# Reshaping a minibinder against a sigma factor

Let's begin with the surface the binder covered: a mostly helical patch, mixing hydrophobic and charged side chains, on an RNA polymerase sigma factor from Pirellulaceae.

Here is the target: MNDAPTNQSTNSCLLREHGQSVWNVIVRLLGDDGHDAADCFQQTYLQYAAQADKKSPVRNPNALLKKIAAARAIDLVRRRIRERGRTTVAEPDSMPAQRSFNPEAVLAEEELREALRFALIEIPPDQATAFVLTAIEEVSHEDAASVLGVTVNHLGVLLFRARKVLQTKLSVFAPEGRAK

And here is the starting binder, 63 residues long: MSEEEEEEFKRFLEEVKEVRELIEEYIKKRGGKVSPDELIFLTIFAFLFPEAGKKYLRRLIKR

Predicted complex (target, then binder):
């Protein structure tokens, strides 16, 4: 079997080869692996295929797939949260009345992950996508800038602005905010 | 961008580099065996709170 990619099988095989990492991006951001995750994955694949057909070969398929997946998942999280605020019945109140955070509980991944979802929808999509690509998905700054269509310096500005907002939204997790 | 904001931005870029290097060093120390959830937490925490994050990462690397 020839493992070298060919044009007619390349985009499909590369998507299949990167499918697990794309799926992981989506599930991390959504917090579940249900129908929305499957739809998000399918739409990511379709968008990638459309973009890959229009121009020169994609230099870093993994980075581009992750960018598309992150952008779509963040948008879906935004719609879920706004829809939840419009429905009459929701899961029990996710904001318990006045809670004193235990310093050991600051490292509770579930609380941080949920808080991050709420914070990410409150910053501009490019900032949120830049943060996910570089801080969560380990995409190099050069590759992240490339797939976002900005310079490396501009990516830095996106991350700088994202940090300012995220620090405020996630301040309950800050060690200095608790005391000495 | 004001002078104060420009200085803060330059310091921010240095912090991002330092945090990234420490995370890579930690991953290497663990032989690449860092769970995705732990890695995500470490990365987010050190990005948002770089002084505490770098201190914590250095402790993990020394273990």
């Amino acid at each position: 079997m020839n493992d070298a990619p060919t044009n007619q099988s390349t985009n499909s095989c590369l998507l299949r080869e990167h499918g697990q990492s794309v799926w992981n991006v989506i599930v991390r951001l959504l917090g579940d692996d249900g129908h929305d995750a499957a739809d998000c994955f399918q739409q990511t694949y379709l968008q990638y295929a459309a973009q890959a057909d229009k121009k020169s070969p994609v230099r870093n398929p993994n980075a581009l797939l992750k960018k598309i997946a992150a952008a779509r998942a963040i948008d879906l999280v935004r719609r879920r949260i706004r829809e939840r605020g419009r429905t009459t019945v929701a899961e029990p109140d996710s904001m318990p009345a006045q809670r004193s955070f235990n310093p050991e509980a600051v490292l509770a991944e579930e609380e941080l992950r949920e808080a991050l979802r709420f914070a990410l929808i409150e910053i501009p999509p490019d900032q949120a996508t830049a943060f996910v690509l570089t801080a969560i998905e380990e995409v190099s700054h050069e590759d992240a800038a490339s797939v976002l269509g900005v310079t490396v310096n501009h990516l830095g500005v996106l991350l700088f602005r994202a940090r300012k907002v995220l620090q405020t939204k996630l301040s309950v997790f800050a060690p200095e905010g608790r005391a000495k | 961008m004001s002078e104060e904001e420009e200085e803060e931005f330059k310091r921010f870029l240095e912090e991002v580099k330092e945090v990234r290097e420490l995370i890579e060093e930690y991953i290497k120390k663990r032989g690449g065996k860092v769970s995705p959830d732990e890695l995500i937490f470490l990365t987010i925490f050190a990005f948002l709170f770089p002084e505490a994050g770098k201190k914590y990462l250095r402790r993990l690397i020394k273990r």

Every structure and binding outcome I describe was computed, and none was measured.

In the starting model, the binder's first helix lay across target residues G156 to K164. Its second helix ran past target F131, A135 and I136, and the following loop and third helix reached target P175. Each mutant was built on the best design at that point, which I'll call the template, and replaced it only by improving on it.

## E5S+F9M

Introducing E5S+F9M into the binder sharply decreased its predicted affinity for the target. Both positions sat on the first helix. Binder E5 had rested against target F160 and formed a salt bridge with K164, while binder F9 had covered G156, V157 and F160. The mutant could not be placed reliably on the target, so I can only infer that losing a charge and a ring together weakened this helix's hold.

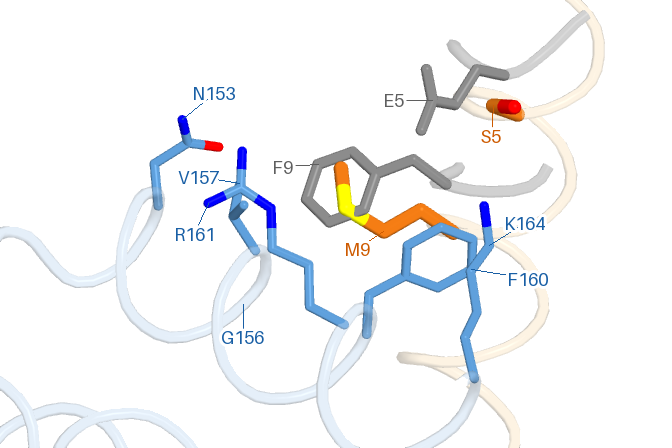
E5S+F9M is shown near target G156, V157, F160 and K164, with old side chains gray, new ones orange and target residues blue. The close-ups each come from a single predicted structure, whose polar contacts are dashed; the description keeps to bonds found in a majority of the models.

## F49W

The way I see it, F49W was a gain for predicted binding. In the loop after the second helix, binder F49 had lain against target F173, A174 and P175. Tryptophan kept those partners and also reached L170 and R178, presumably because its larger ring system covered more of this mostly nonpolar patch. This mutant became the template.

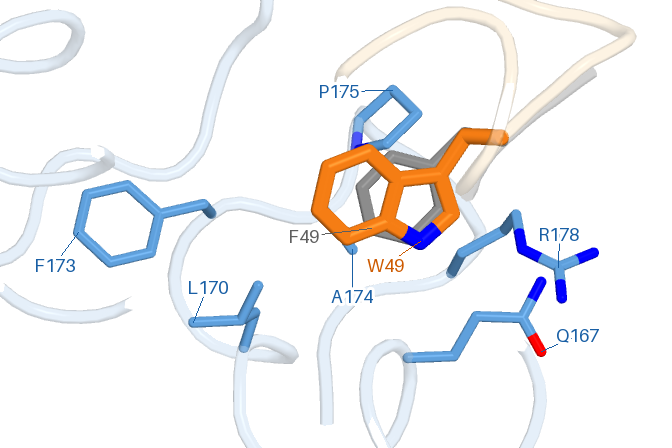
F49W is shown with target L170, F173, A174, P175 and R178.

## F45L+W49Y

Probably, going by the model, F45L+W49Y left the binder holding the target far less tightly. On the second helix, binder F45 had met target F101 and P175, whereas leucine only grazed P175. Tyrosine at binder position 49 retained A174 and P175 but gave up L170, F173 and R178. A new salt bridge from binder R59 to target E104 evidently did not compensate. Both side chains shrank, so I can't divide the blame.

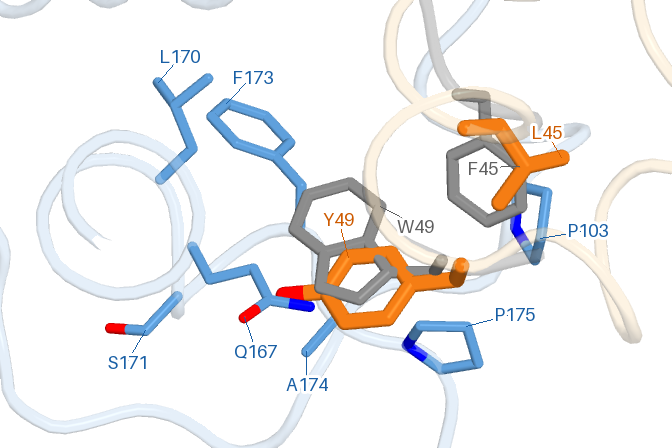
F45L+W49Y is shown with target P103, L170, F173, A174 and P175.

## L39K+L48P

Introducing L39K+L48P greatly lowered the computed affinity. Binder L39, on the second helix, had leaned against target E138, and lysine turned that contact into a salt bridge. At the end of the helix, proline kept L48's contact with target L166 and its backbone hydrogen bond to Q167. That sounds harmless, but binder I44 moved off target F131 and I136 toward L112. Proline may have distorted the helix, although neither substitution was tried alone.

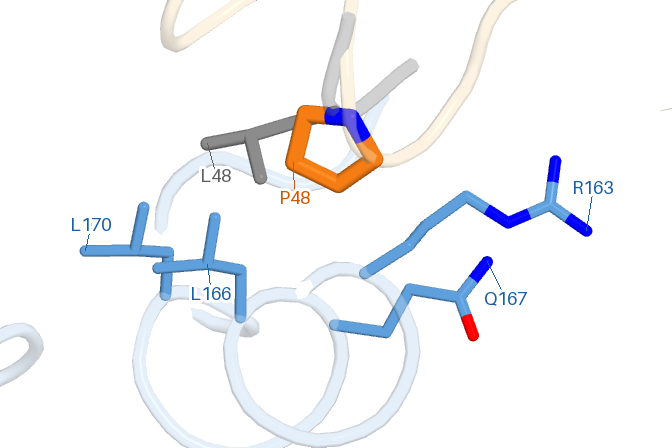
L48P is shown with target R163, L166, Q167 and L170.

## W49V

To my eye, W49V was a heavy loss for modelled binding. The binder's tryptophan had spanned the target from L170 to R178, and with valine there was no dependable bound structure at all. Valine is hydrophobic too, but short and branched, so I infer that this loop position needed reach and a broad face.

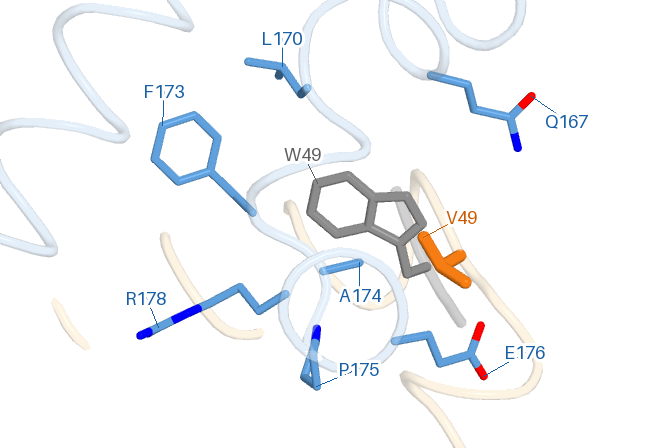
W49V is shown with target L170, F173, A174, P175 and R178.

## F45E

F45E probably left the binder attached less tightly, according to the prediction. The ring's contacts with target F101 and P175 gave way to a salt bridge with R178, and binder Y56 lost touch with target P103. An exposed charge pair competes with water, and it seems to have been a poor trade for an aromatic ring against a proline.

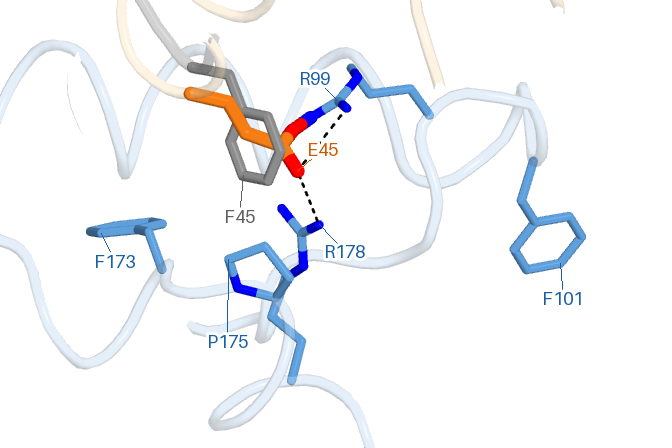
F45E is shown with target F101, F173, P175 and R178.

## F9H+A52M

Introducing F9H+A52M cut the predicted affinity steeply. Binder F9 had covered target G156, V157 and F160, and binder A52, on the third helix, had sat against target P175. The model found no convincing way to seat this mutant. Histidine may have been too polar for the first site, or methionine too long for the second, or both.

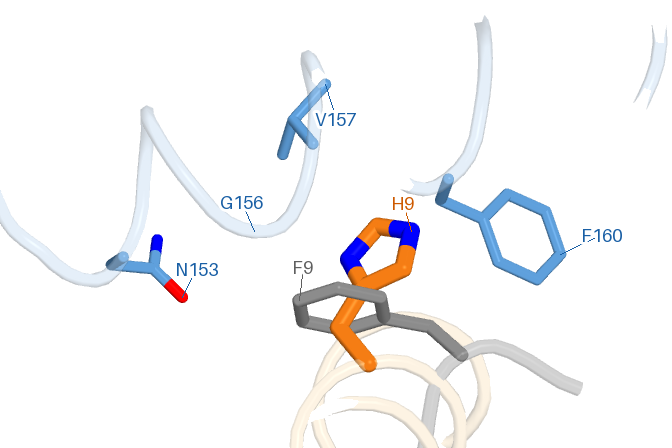
F9H is shown with target N153, G156, V157 and F160.

## P36K+T43S

As I read it, P36K+T43S was a gain for computed binding. Both positions lay on the second helix. Binder P36 had only brushed target R28, and lysine put a positive charge near that arginine, which would ordinarily be unfavorable. Serine at binder position 43 touched target A135, just as threonine had. These contacts don't explain the improvement, and neither substitution can claim it alone. The pair joined F49W in the new template.

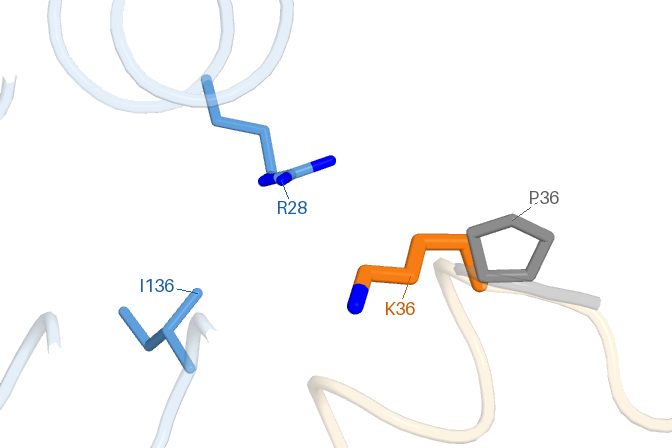
P36K is shown with target R28 and I136.

## M1Q+A52F

Most likely, M1Q+A52F loosened the modelled binding. At the binder's N terminus, M1 had skimmed target F160, and glutamine found no lasting partner. Phenylalanine at binder position 52 kept alanine's contact with target P175 and added R178. Meanwhile, binder E5 lost both F160 and its salt bridge to K164. Perhaps the bulkier residue shifted the binder, or perhaps the altered terminus unsettled the first helix.

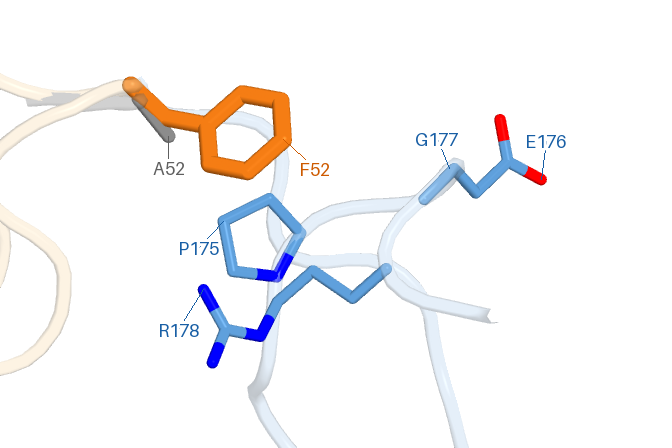
A52F is shown with target P175, E176, G177 and R178.

## E38H

Introducing E38H left the predicted affinity essentially unchanged. Binder E38, on the second helix, had made no consistent contact with the target. Histidine formed a hydrogen bond with target E109, and binder K36 no longer sat close to target R28. Both changes looked helpful, but a hydrogen bond at the rim may simply replace one made to water.

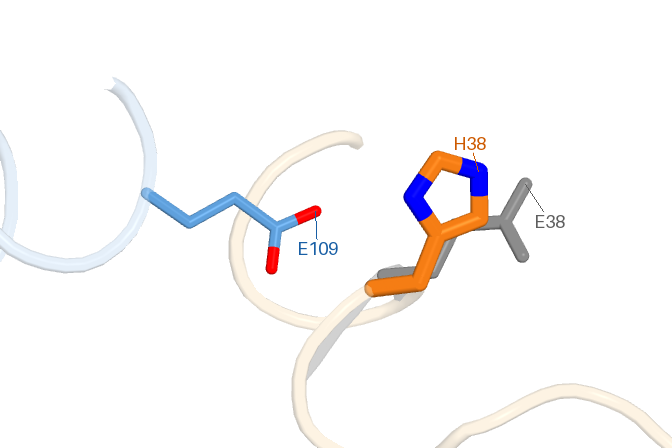
E38H is shown with target E109.

## F12W

In my view, F12W was a major loss for predicted binding. On the first helix, tryptophan touched the same target residues as phenylalanine: L159, F160 and R163. However, binder E15 lost its salt bridge to R163, and that arginine now contacted binder L48. I suspect the site was already well filled, so the larger ring disturbed its neighbors without reaching anything new.

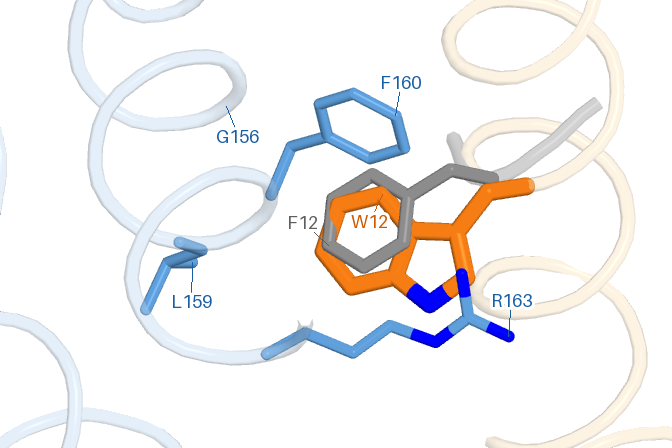
F12W is shown with target G156, L159, F160 and R163.

## L13G+E38K

By the model's estimate, L13G+E38K probably left the binder holding on about as tightly as before. Binder L13, on the first helix, had scarcely reached target G156, and glycine lost even that. Lysine at binder position 38 made only glancing contact with target E109, despite their opposite charges. Both positions appeared peripheral, though opposing effects could have cancelled.

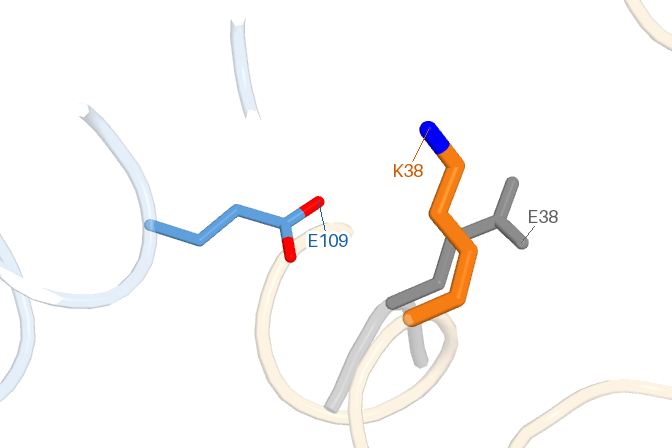
E38K is shown with target E109.

## F9M

Introducing F9M by itself decreased the computed affinity. Methionine kept target V157 and F160 but let go of G156, which binder L13 picked up. Binder E15 again lost its salt bridge to target R163. Glycine leaves a helix surface open, and a flat ring plausibly covered that spot better than a flexible chain. The drop was milder than with E5S+F9M, hinting that E5 mattered too, although the templates differed.

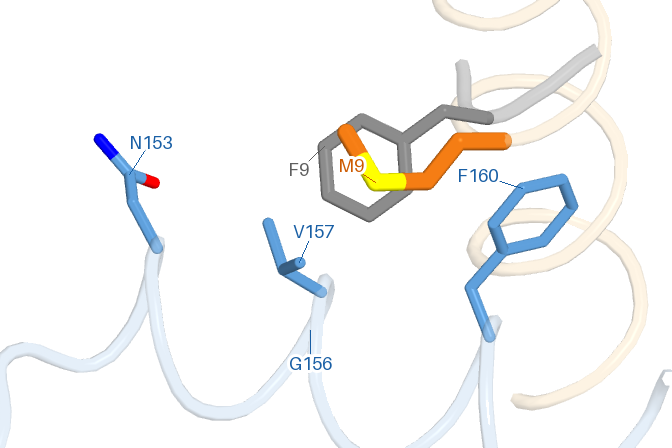
F9M is shown with target N153, G156, V157 and F160.

## Y56R

The way I see it, Y56R was a non-event for modelled binding. Binder Y56, on the third helix, had rested on target P103, while arginine made no persistent contact. That ring apparently contributed little, which also suggests that its lost contact was not the main trouble with F45E.

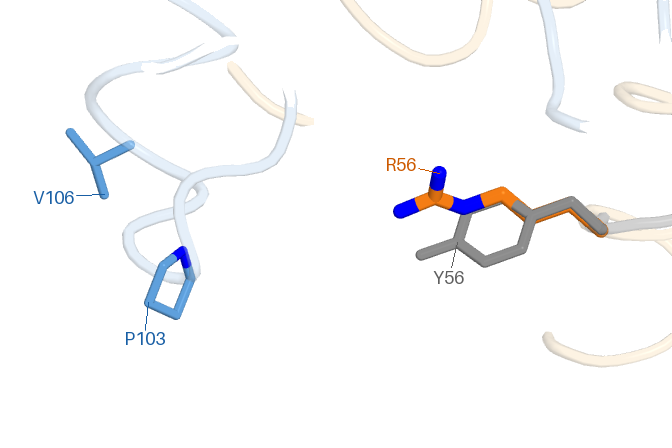
Y56R is shown with target P103 and V106.

## E15R+F47R

Probably, E15R+F47R left the binder with a weaker predicted grip. On the first helix, binder E15's salt bridge with target R163 became a meeting of like charges. On the second, binder F47 had nestled among target F131, L159 and R163. Arginine there touched A135 and made hydrogen bonds involving the backbone with T134 and R163, but abandoned F131 and L159. Repulsion and lost hydrophobic contact were both plausible causes, and this mutant could not separate them.

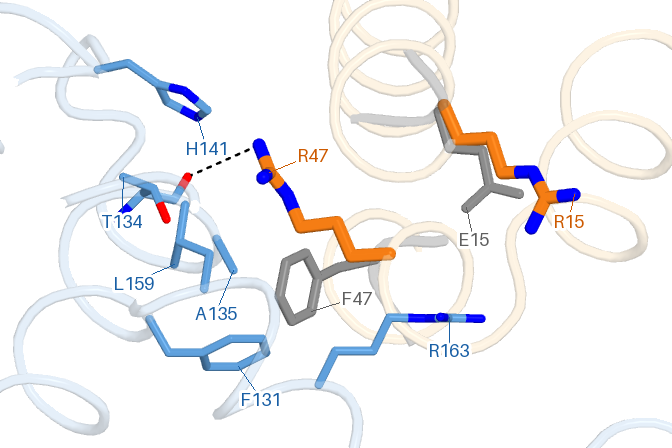
E15R+F47R is shown with target F131, T134, A135, L159 and R163.

## What this target wants from a binder

The best design carried P36K+T43S+F49W, and its predicted binding far exceeded that of the start, with a confidently modelled interface.

Here is its sequence: MSEEEEEEFKRFLEEVKEVRELIEEYIKKRGGKVSKDELIFLSIFAFLWPEAGKKYLRRLIKR

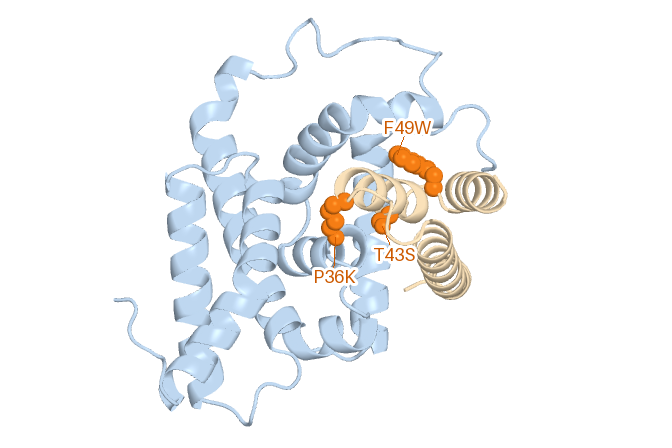
The final complex is shown with the target pale blue, the binder pale orange and the side chains that differ from the start as orange spheres.

So what did the predictions favor? Above all, they favored aromatic rings sized to their sites. Phenylalanine suited binder positions 9 and 12, over target G156 to R163. Around target P175, they preferred phenylalanine at binder position 45 and tryptophan at 49.

Between these patches, binder I40, F41, I44, F47 and L48 supplied hydrophobic contact, and E5 and E15 paired with target K164 and R163. Those residues look worth keeping, though none was changed alone. The same caution applies to the small A52 and the K36 and S43 pair. Binder positions 38 and 56, and probably 13, were tolerant.

The predictions argued against a small residue at binder position 49, a larger ring at 12, methionine at 9 and an acid at 45. Less directly, they warned against proline at 48 and arginines at 15 and 47. Wherever a mutant gained a salt bridge but gave up hydrophobic contact, its predicted binding fell.